Side-chain swaps in an antibody Fv against a Lentilactobacillus DUF4649 protein

The starting design was an antibody Fv that sat against a loop and neighbouring helices of a DUF4649 domain-containing protein from Lentilactobacillus. All structures and binding effects described here, however plausible, were computed rather than measured.

Target sequence: MLEITYKNGSSLSKISYNSVEDFIANQRLETPDLEDYYEITSVTIDGKELQLSDSTILGLYKQLTA

Starting design: VH: QVQLKQSGPGLVQPSQSLSITCTVSGFSLTSYGVHWVRQSPGKGLEWLGVITGNGKIIYNTPFTSRLSINKDNSKSQVFFKMNSLQSNDTAIYYCARRNIGAGRFFEYWGQGTLVTVSA VL: DILLTQSPVILSVSPGERVSFSCRASQSSGVIIHWYQQRTNGSPRLLIKYDKESADGIPSRFSGSGSGTDFTLSINSVESEDIADYYCQQYHNKVYTFGAGTKLELK

Binder residues carry H: or L: for the heavy or light chain and are numbered sequentially along each; unprefixed residues belong to the target. Glu30, in the target's loop, formed salt bridges with H:Arg98 and H:Arg104, hydrogen-bonded to L:Tyr96, and rested against H:Val50 and H:Thr52. CDR-H3 also reached Arg28, Asp36 and Tyr61. On the light-chain side, L:Tyr50 lay against Leu58 and Lys62, L:Glu53 paired with Lys62, and L:His92 met Tyr37. This design was the first baseline.

The first trial combined H:Asn99Glu and H:Ile100Pro in CDR-H3, where the asparagine had no steady contact and the isoleucine packed against Arg28. The modelled interface improved, and the pair entered the baseline. The proline kept that packing and added a backbone hydrogen bond to Arg28, which the glutamate grazed, although H:Ala102 lost Tyr61 and H:Gly103 lost Asp36. A stiffer loop or an acid near Arg28 could have helped, but their effects were not separated.

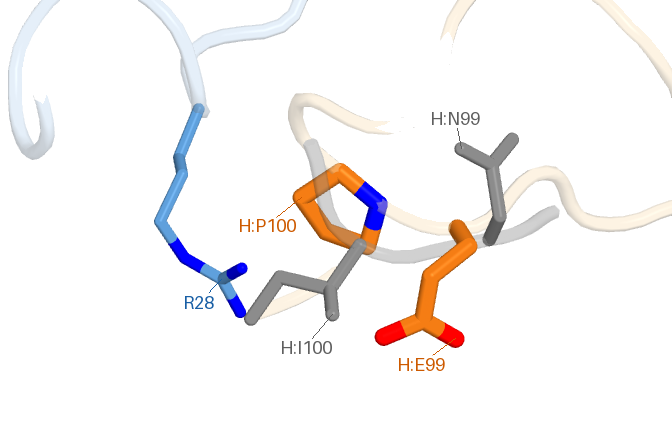
H:Asn99Glu and H:Ile100Pro beside Arg28, with old side chains gray, new ones orange and target residues blue, as in all close-ups. Here and below, any dashes link polar atoms that lie close in one sampled model; only those that persist from model to model count as bonds in the text.

Next, H:Arg98Leu and H:Pro100Leu replaced the arginine paired with Glu30 and the proline lying against Arg28. The variant ranked lower. Each leucine only brushed its predecessor's partner. New contacts from H:Gly33 to Glu30 and L:Tyr91 to Glu35 apparently could not offset the lost salt bridge and packing.

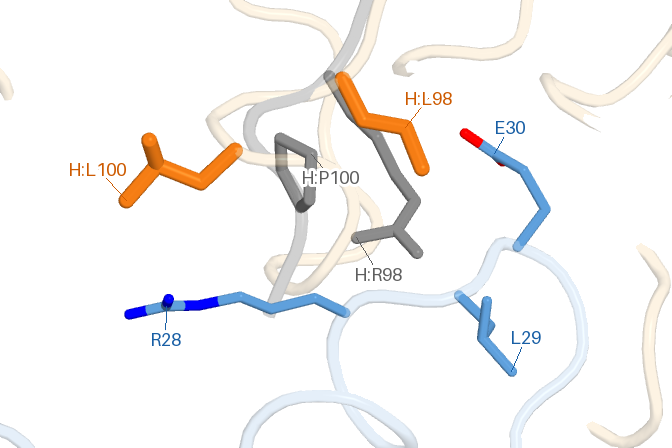
H:Arg98Leu and H:Pro100Leu with Arg28, Leu29 and Glu30.

H:Ala102Lys lengthened a CDR-H3 residue that just reached Tyr61. Predicted affinity decreased. The lysine found no steady partner, though other residues gained contacts with Glu30, Thr31 and Pro32. A long, charged side chain may fit poorly here, but the contacts did not establish why.

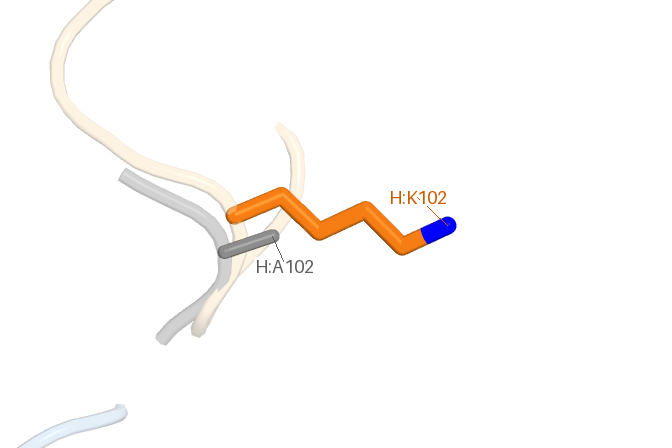
H:Ala102Lys, with no target residue near enough to be drawn.

In CDR-L3, L:His92Arg and L:Lys94Arg altered a histidine resting on Tyr37 and a lysine that by then had no persistent contact. The pair was predicted to be harmless, with no advantage, and was not kept. L:Arg92 still lay against Tyr37 and L:Arg94 reached Thr31, suggesting some tolerance at this edge of the site.

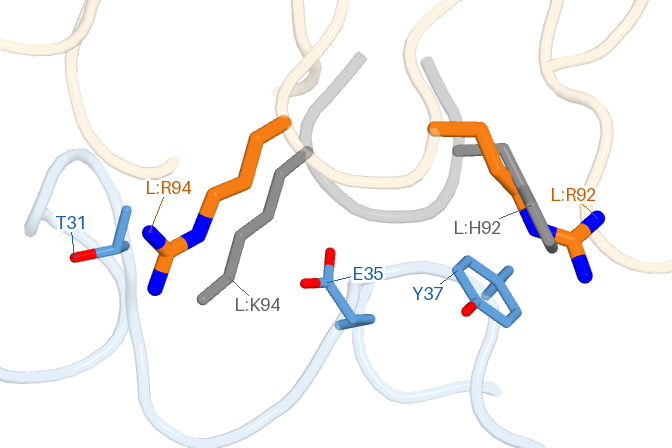
L:His92Arg and L:Lys94Arg with Thr31, Glu35 and Tyr37.

H:Lys56Leu removed the charge from a CDR-H2 residue that skimmed Thr31. The ranking hardly moved, and the baseline stood. Leucine touched Thr31 just as lightly, while H:Ala102 gained Leu58. So marginal a contact probably had little use for the charge.

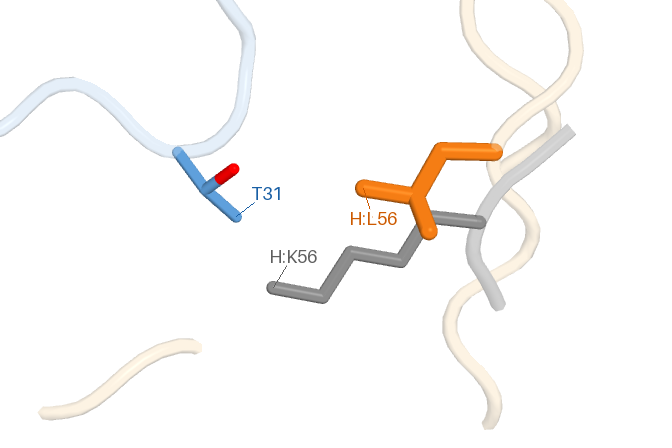
H:Lys56Leu beside Thr31.

H:Arg98Gln, at the salt bridge to Glu30, was tried with L:Gly30Glu, at a CDR-L1 glycine that grazed Tyr37. This variant was a far poorer predicted binder. It could not be placed reliably on the target, so its contacts were unknown. Both swaps made the binder more negative, plausibly a liability opposite Glu30, Glu35 and Asp36.

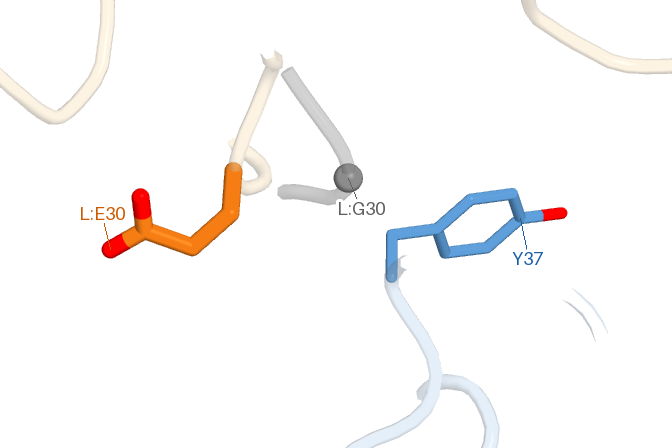
L:Gly30Glu near Tyr37, with the variant laid onto the baseline's pose.

The following trial paired H:Val50Ile, at a CDR-H2 valine against Glu30, with L:Tyr91Phe, at a CDR-L3 tyrosine lightly touching Glu35. The modelled interface deteriorated. Both new residues kept those contacts, but H:Arg104 lost its hydrogen bond to the Glu30 backbone and came against Pro32. Extra bulk beside Glu30 or the missing hydroxyl could have been responsible.

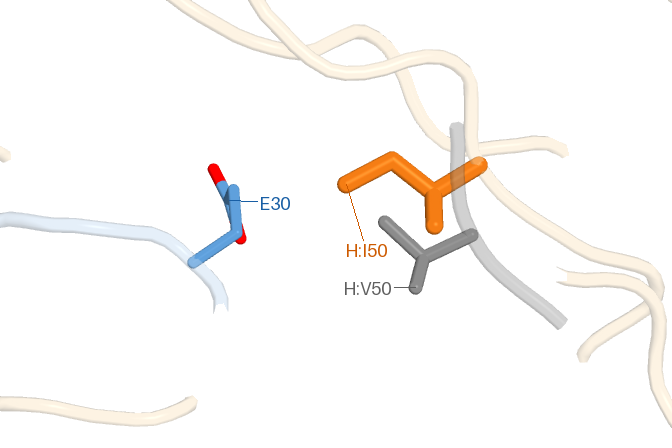
H:Val50Ile beside Glu30.

H:Gly101Arg put a long side chain on a CDR-H3 glycine that had only faint contact with Gln27, Arg28 and Tyr61. Predicted affinity increased, and the swap was carried forward. The arginine packed against Arg28 despite their like charges and made a backbone hydrogen bond to Tyr61. H:Arg98 gained a hydrogen bond to the Arg28 backbone, H:Arg104 exchanged its Glu30 backbone bond for one to Gln27, and H:Ile58 met Thr31. The benefit may have come from this resettling of the loop as much as from the side chain itself.

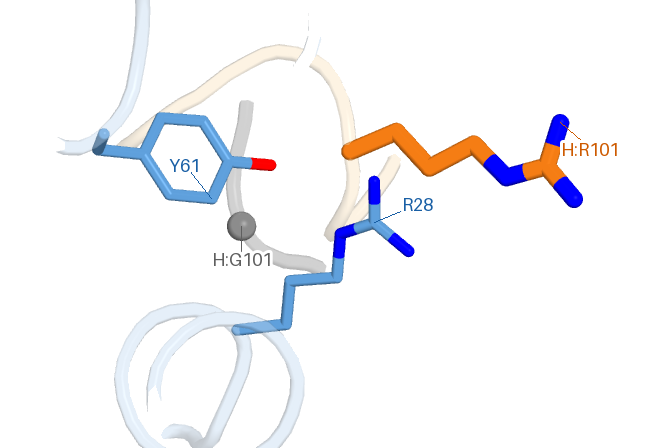
H:Gly101Arg with Arg28 and Tyr61, the previous binder laid onto the new pose.

H:Arg101Leu then replaced that arginine, with its contacts to Arg28 and Tyr61, while L:Gly30Glu again altered the glycine near Tyr37. The combination ranked far lower. Leucine kept the backbone bond to Tyr61 and the glutamate lay against Tyr37, but packing on Arg28 was lost at H:101 and H:100, as was that of H:Val50 on Glu30. Gains at H:Gly33 and H:Ala102 evidently did not compensate. L:Gly30Glu had now featured in two large declines, though never alone.

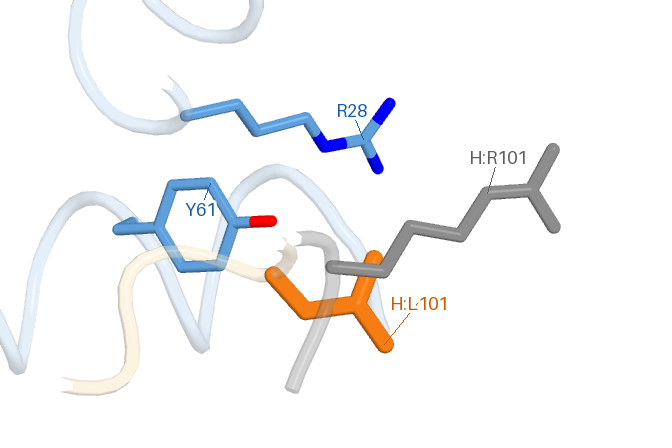
H:Arg101Leu with Arg28 and Tyr61.

H:Arg98Ser and H:Pro100Gly shortened the arginine that held Glu30 and the backbone of Arg28 and Leu29, and removed the proline resting on Arg28. Together they were predicted to be very harmful. No dependable binding arrangement emerged. Serine could not supply the arginine's charge or reach, and glycine may also have loosened the loop.

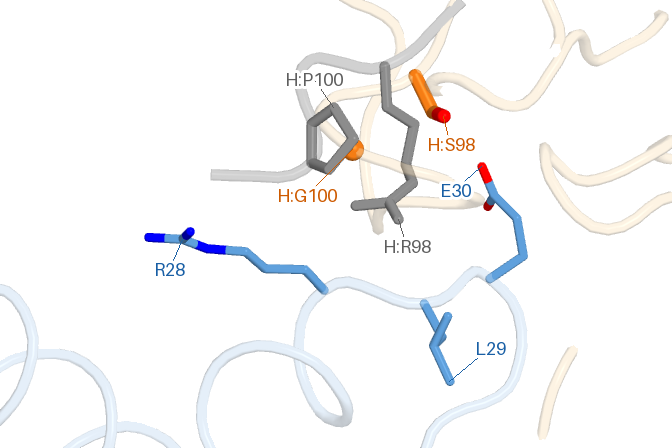
H:Arg98Ser and H:Pro100Gly with Arg28, Leu29 and Glu30, the variant laid onto the baseline's pose.

H:Pro100Ser changed the same proline, still against Arg28, on its own. It gave a better predicted binder and became the baseline. Serine scarcely touched Arg28, but H:Ala102 now nestled against Gln27, Arg28 and Tyr61. H:Arg101 drew back from Arg28, losing both packing and the close approach of like charges, and H:Arg98 gave up its bond to Leu29. Releasing the proline's constraint probably let the loop tip sit more comfortably.

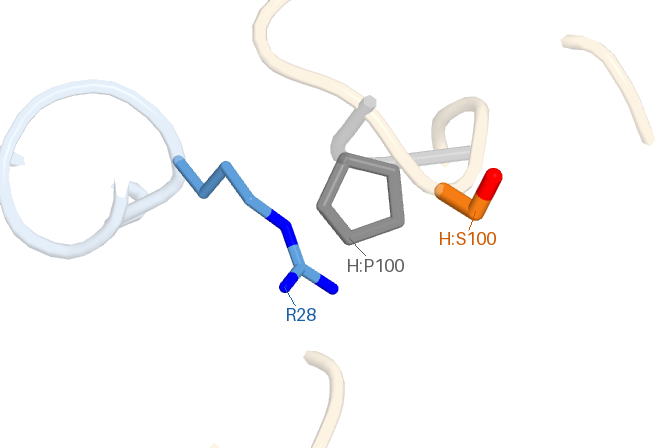
H:Pro100Ser beside Arg28.

L:Tyr50Leu exchanged the CDR-L2 ring that lay across Leu58 and Lys62 for a branched aliphatic group. Predicted affinity decreased sharply. Leucine still touched both residues, so the contacts alone did not explain the loss. A broad aromatic face may cover this helix better, or the hydroxyl may matter.

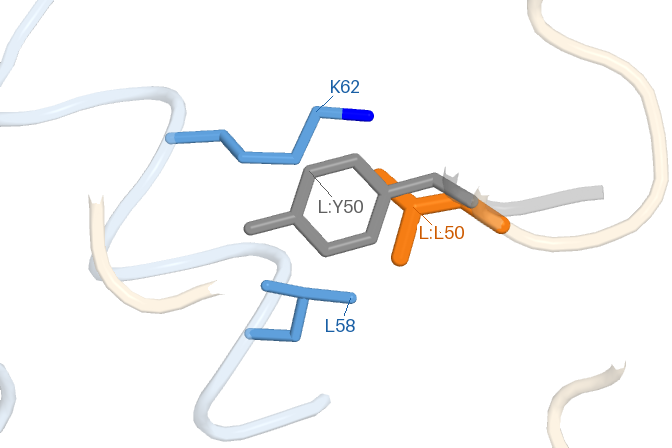
L:Tyr50Leu with Leu58 and Lys62.

H:Arg101Gly and L:Gly30Ser altered two lightly engaged residues, the first now grazing Arg28 and Tyr61, the second Tyr37. The modelled interface was essentially unchanged, and the baseline was retained. Glycine kept the same faint contacts, while serine packed against Tyr37. With serine at H:100, the arginine may have become dispensable, unless the two swaps offset each other.

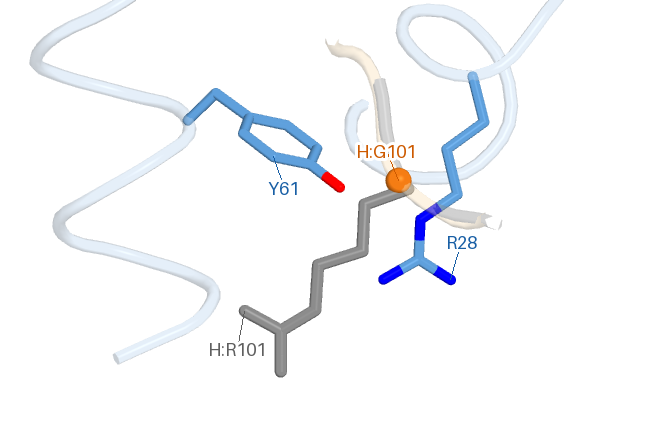
H:Arg101Gly with Arg28 and Tyr61.

H:Arg98Tyr and H:Ala102Leu replaced the arginine bonded to Glu30 and the Arg28 backbone, and the alanine tucked against Gln27, Arg28 and Tyr61. The result ranked much lower. Tyrosine touched Glu30 without a salt bridge, leucine lost Arg28, and H:His35 and H:Val50 lost their hydrogen bond and packing with Glu30, respectively. The pocket around the glutamate seemed disrupted, beyond repair by a new salt bridge from H:Arg104 to Asp36.

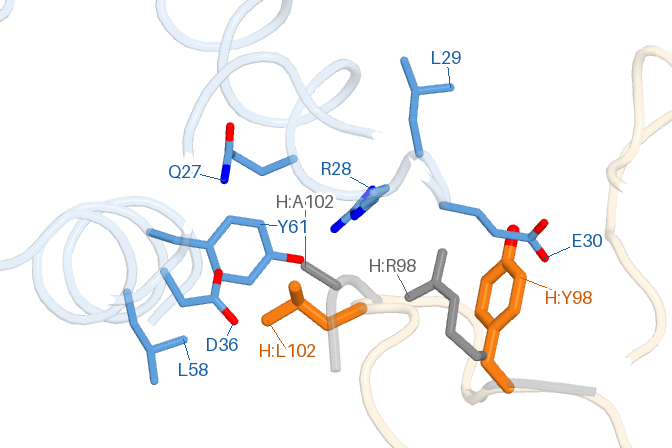
H:Arg98Tyr and H:Ala102Leu with Gln27, Arg28, Leu29, Glu30, Asp36, Leu58 and Tyr61.

H:Lys56Ala trimmed the lysine that skimmed Thr31, and L:Tyr50Asn replaced the ring against Leu58 and Lys62. This pair was predicted to be harmful. Alanine made no lasting contact and asparagine kept only Leu58, although H:Arg98 and H:Arg101 gained hydrogen bonds to Leu29 and Thr65, respectively. Given the earlier single swaps at these positions, losing the tyrosine was the likelier cause.

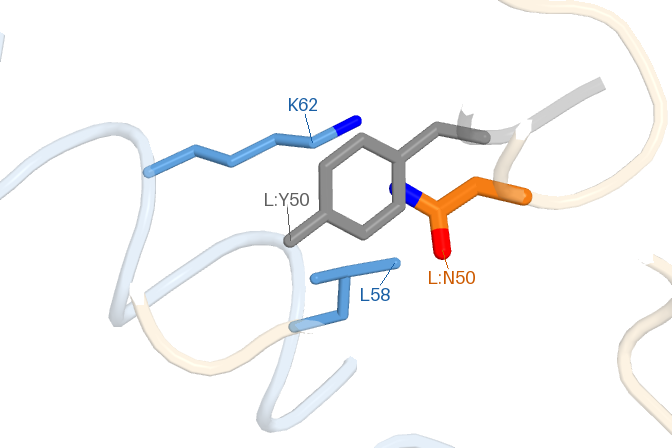
L:Tyr50Asn with Leu58 and Lys62.

H:Arg98Lys preserved the positive charge of the residue that paired with and packed on Glu30 and bonded to the Arg28 backbone. The modelled interface deteriorated greatly. Lysine kept the salt bridge but neither of the other interactions. H:His35 lost packing on Glu30, H:Ala102 and H:Arg104 lost Gln27, and H:Arg101 moved back against Arg28, while L:Tyr96 gained a bond to Glu30. Charge alone was apparently insufficient: arginine's flat guanidinium group can donate hydrogen bonds in several directions at once.

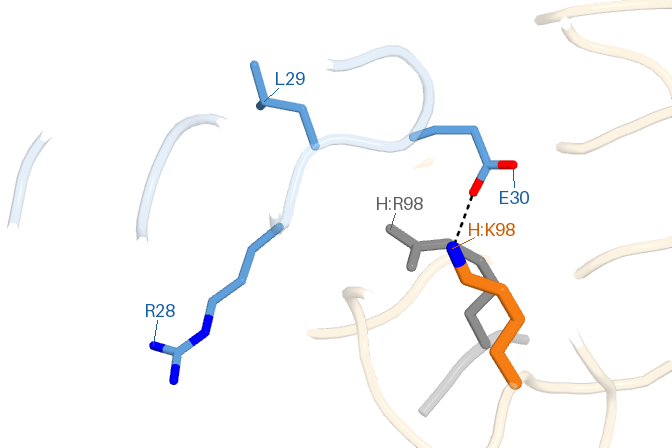
H:Arg98Lys with Arg28, Leu29 and Glu30.

H:Arg98Met altered that same partner of Glu30 and Arg28, alongside L:Ile32Phe at a CDR-L1 residue just touching Asp36 and Leu58. The variant was a much poorer predicted binder. Methionine retained only packing on Glu30. Phenylalanine spread across Asp36, Tyr37 and Leu58, and H:Arg104 paired with Asp36, but L:Tyr50 lost Lys62 and L:His92 lost Tyr37. Since replacing H:Arg98 was costly even alone, the ring's own effect remained unknown.

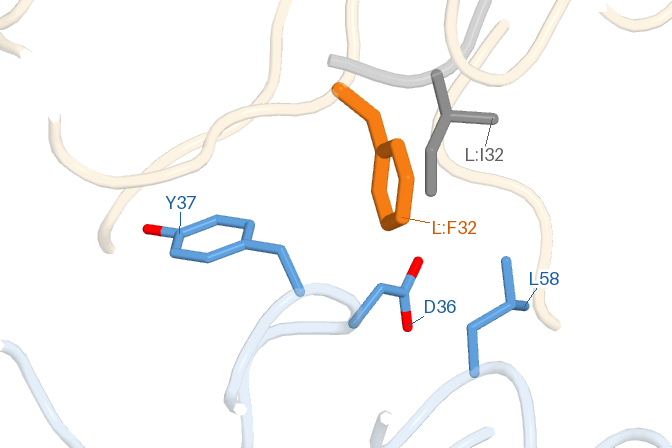
L:Ile32Phe with Asp36, Tyr37 and Leu58.

The best design overall was the one produced by H:Pro100Ser. It differed from the start by H:Asn99Glu, H:Ile100Ser and H:Gly101Arg, all in CDR-H3, ranked far higher, and had a confidently predicted interface.

Final design: VH: QVQLKQSGPGLVQPSQSLSITCTVSGFSLTSYGVHWVRQSPGKGLEWLGVITGNGKIIYNTPFTSRLSINKDNSKSQVFFKMNSLQSNDTAIYYCARRESRAGRFFEYWGQGTLVTVSA VL: DILLTQSPVILSVSPGERVSFSCRASQSSGVIIHWYQQRTNGSPRLLIKYDKESADGIPSRFSGSGSGTDFTLSINSVESEDIADYYCQQYHNKVYTFGAGTKLELK

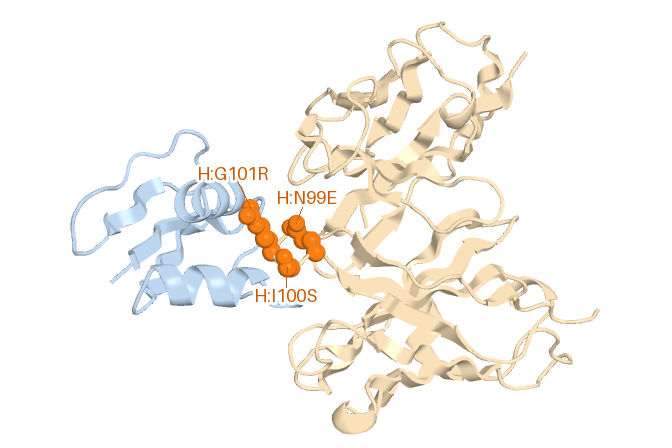
The final complex, with the target pale blue, the binder pale orange and side chains that differ from the start as orange spheres.

The predictions favored, above all, a pocket around Glu30, with arginine at H:98 supported by H:Gly33, H:His35, H:Val50 and H:Thr52, and with H:Arg104 bonding to the backbone of Gln27, Leu29 and Glu30. Every variant lacking H:Arg98 ranked lower, even the one with lysine. They also favored tyrosine at L:50 across Leu58 and Lys62, beside the salt bridge from L:Glu53, which was never varied. In CDR-H3, serine at H:100 and a small alanine at H:102 suited the surface formed by Gln27, Arg28 and Tyr61, whereas the need for arginine at H:101 appeared to depend on its neighbours. H:56, L:92 and L:94 seemed tolerant. The changes to avoid were replacement of H:Arg98 or L:Tyr50 and lysine at H:102, and, less certainly because they were only tried in pairs, glutamate at L:30, leucine at H:102, and H:Val50Ile with L:Tyr91Phe.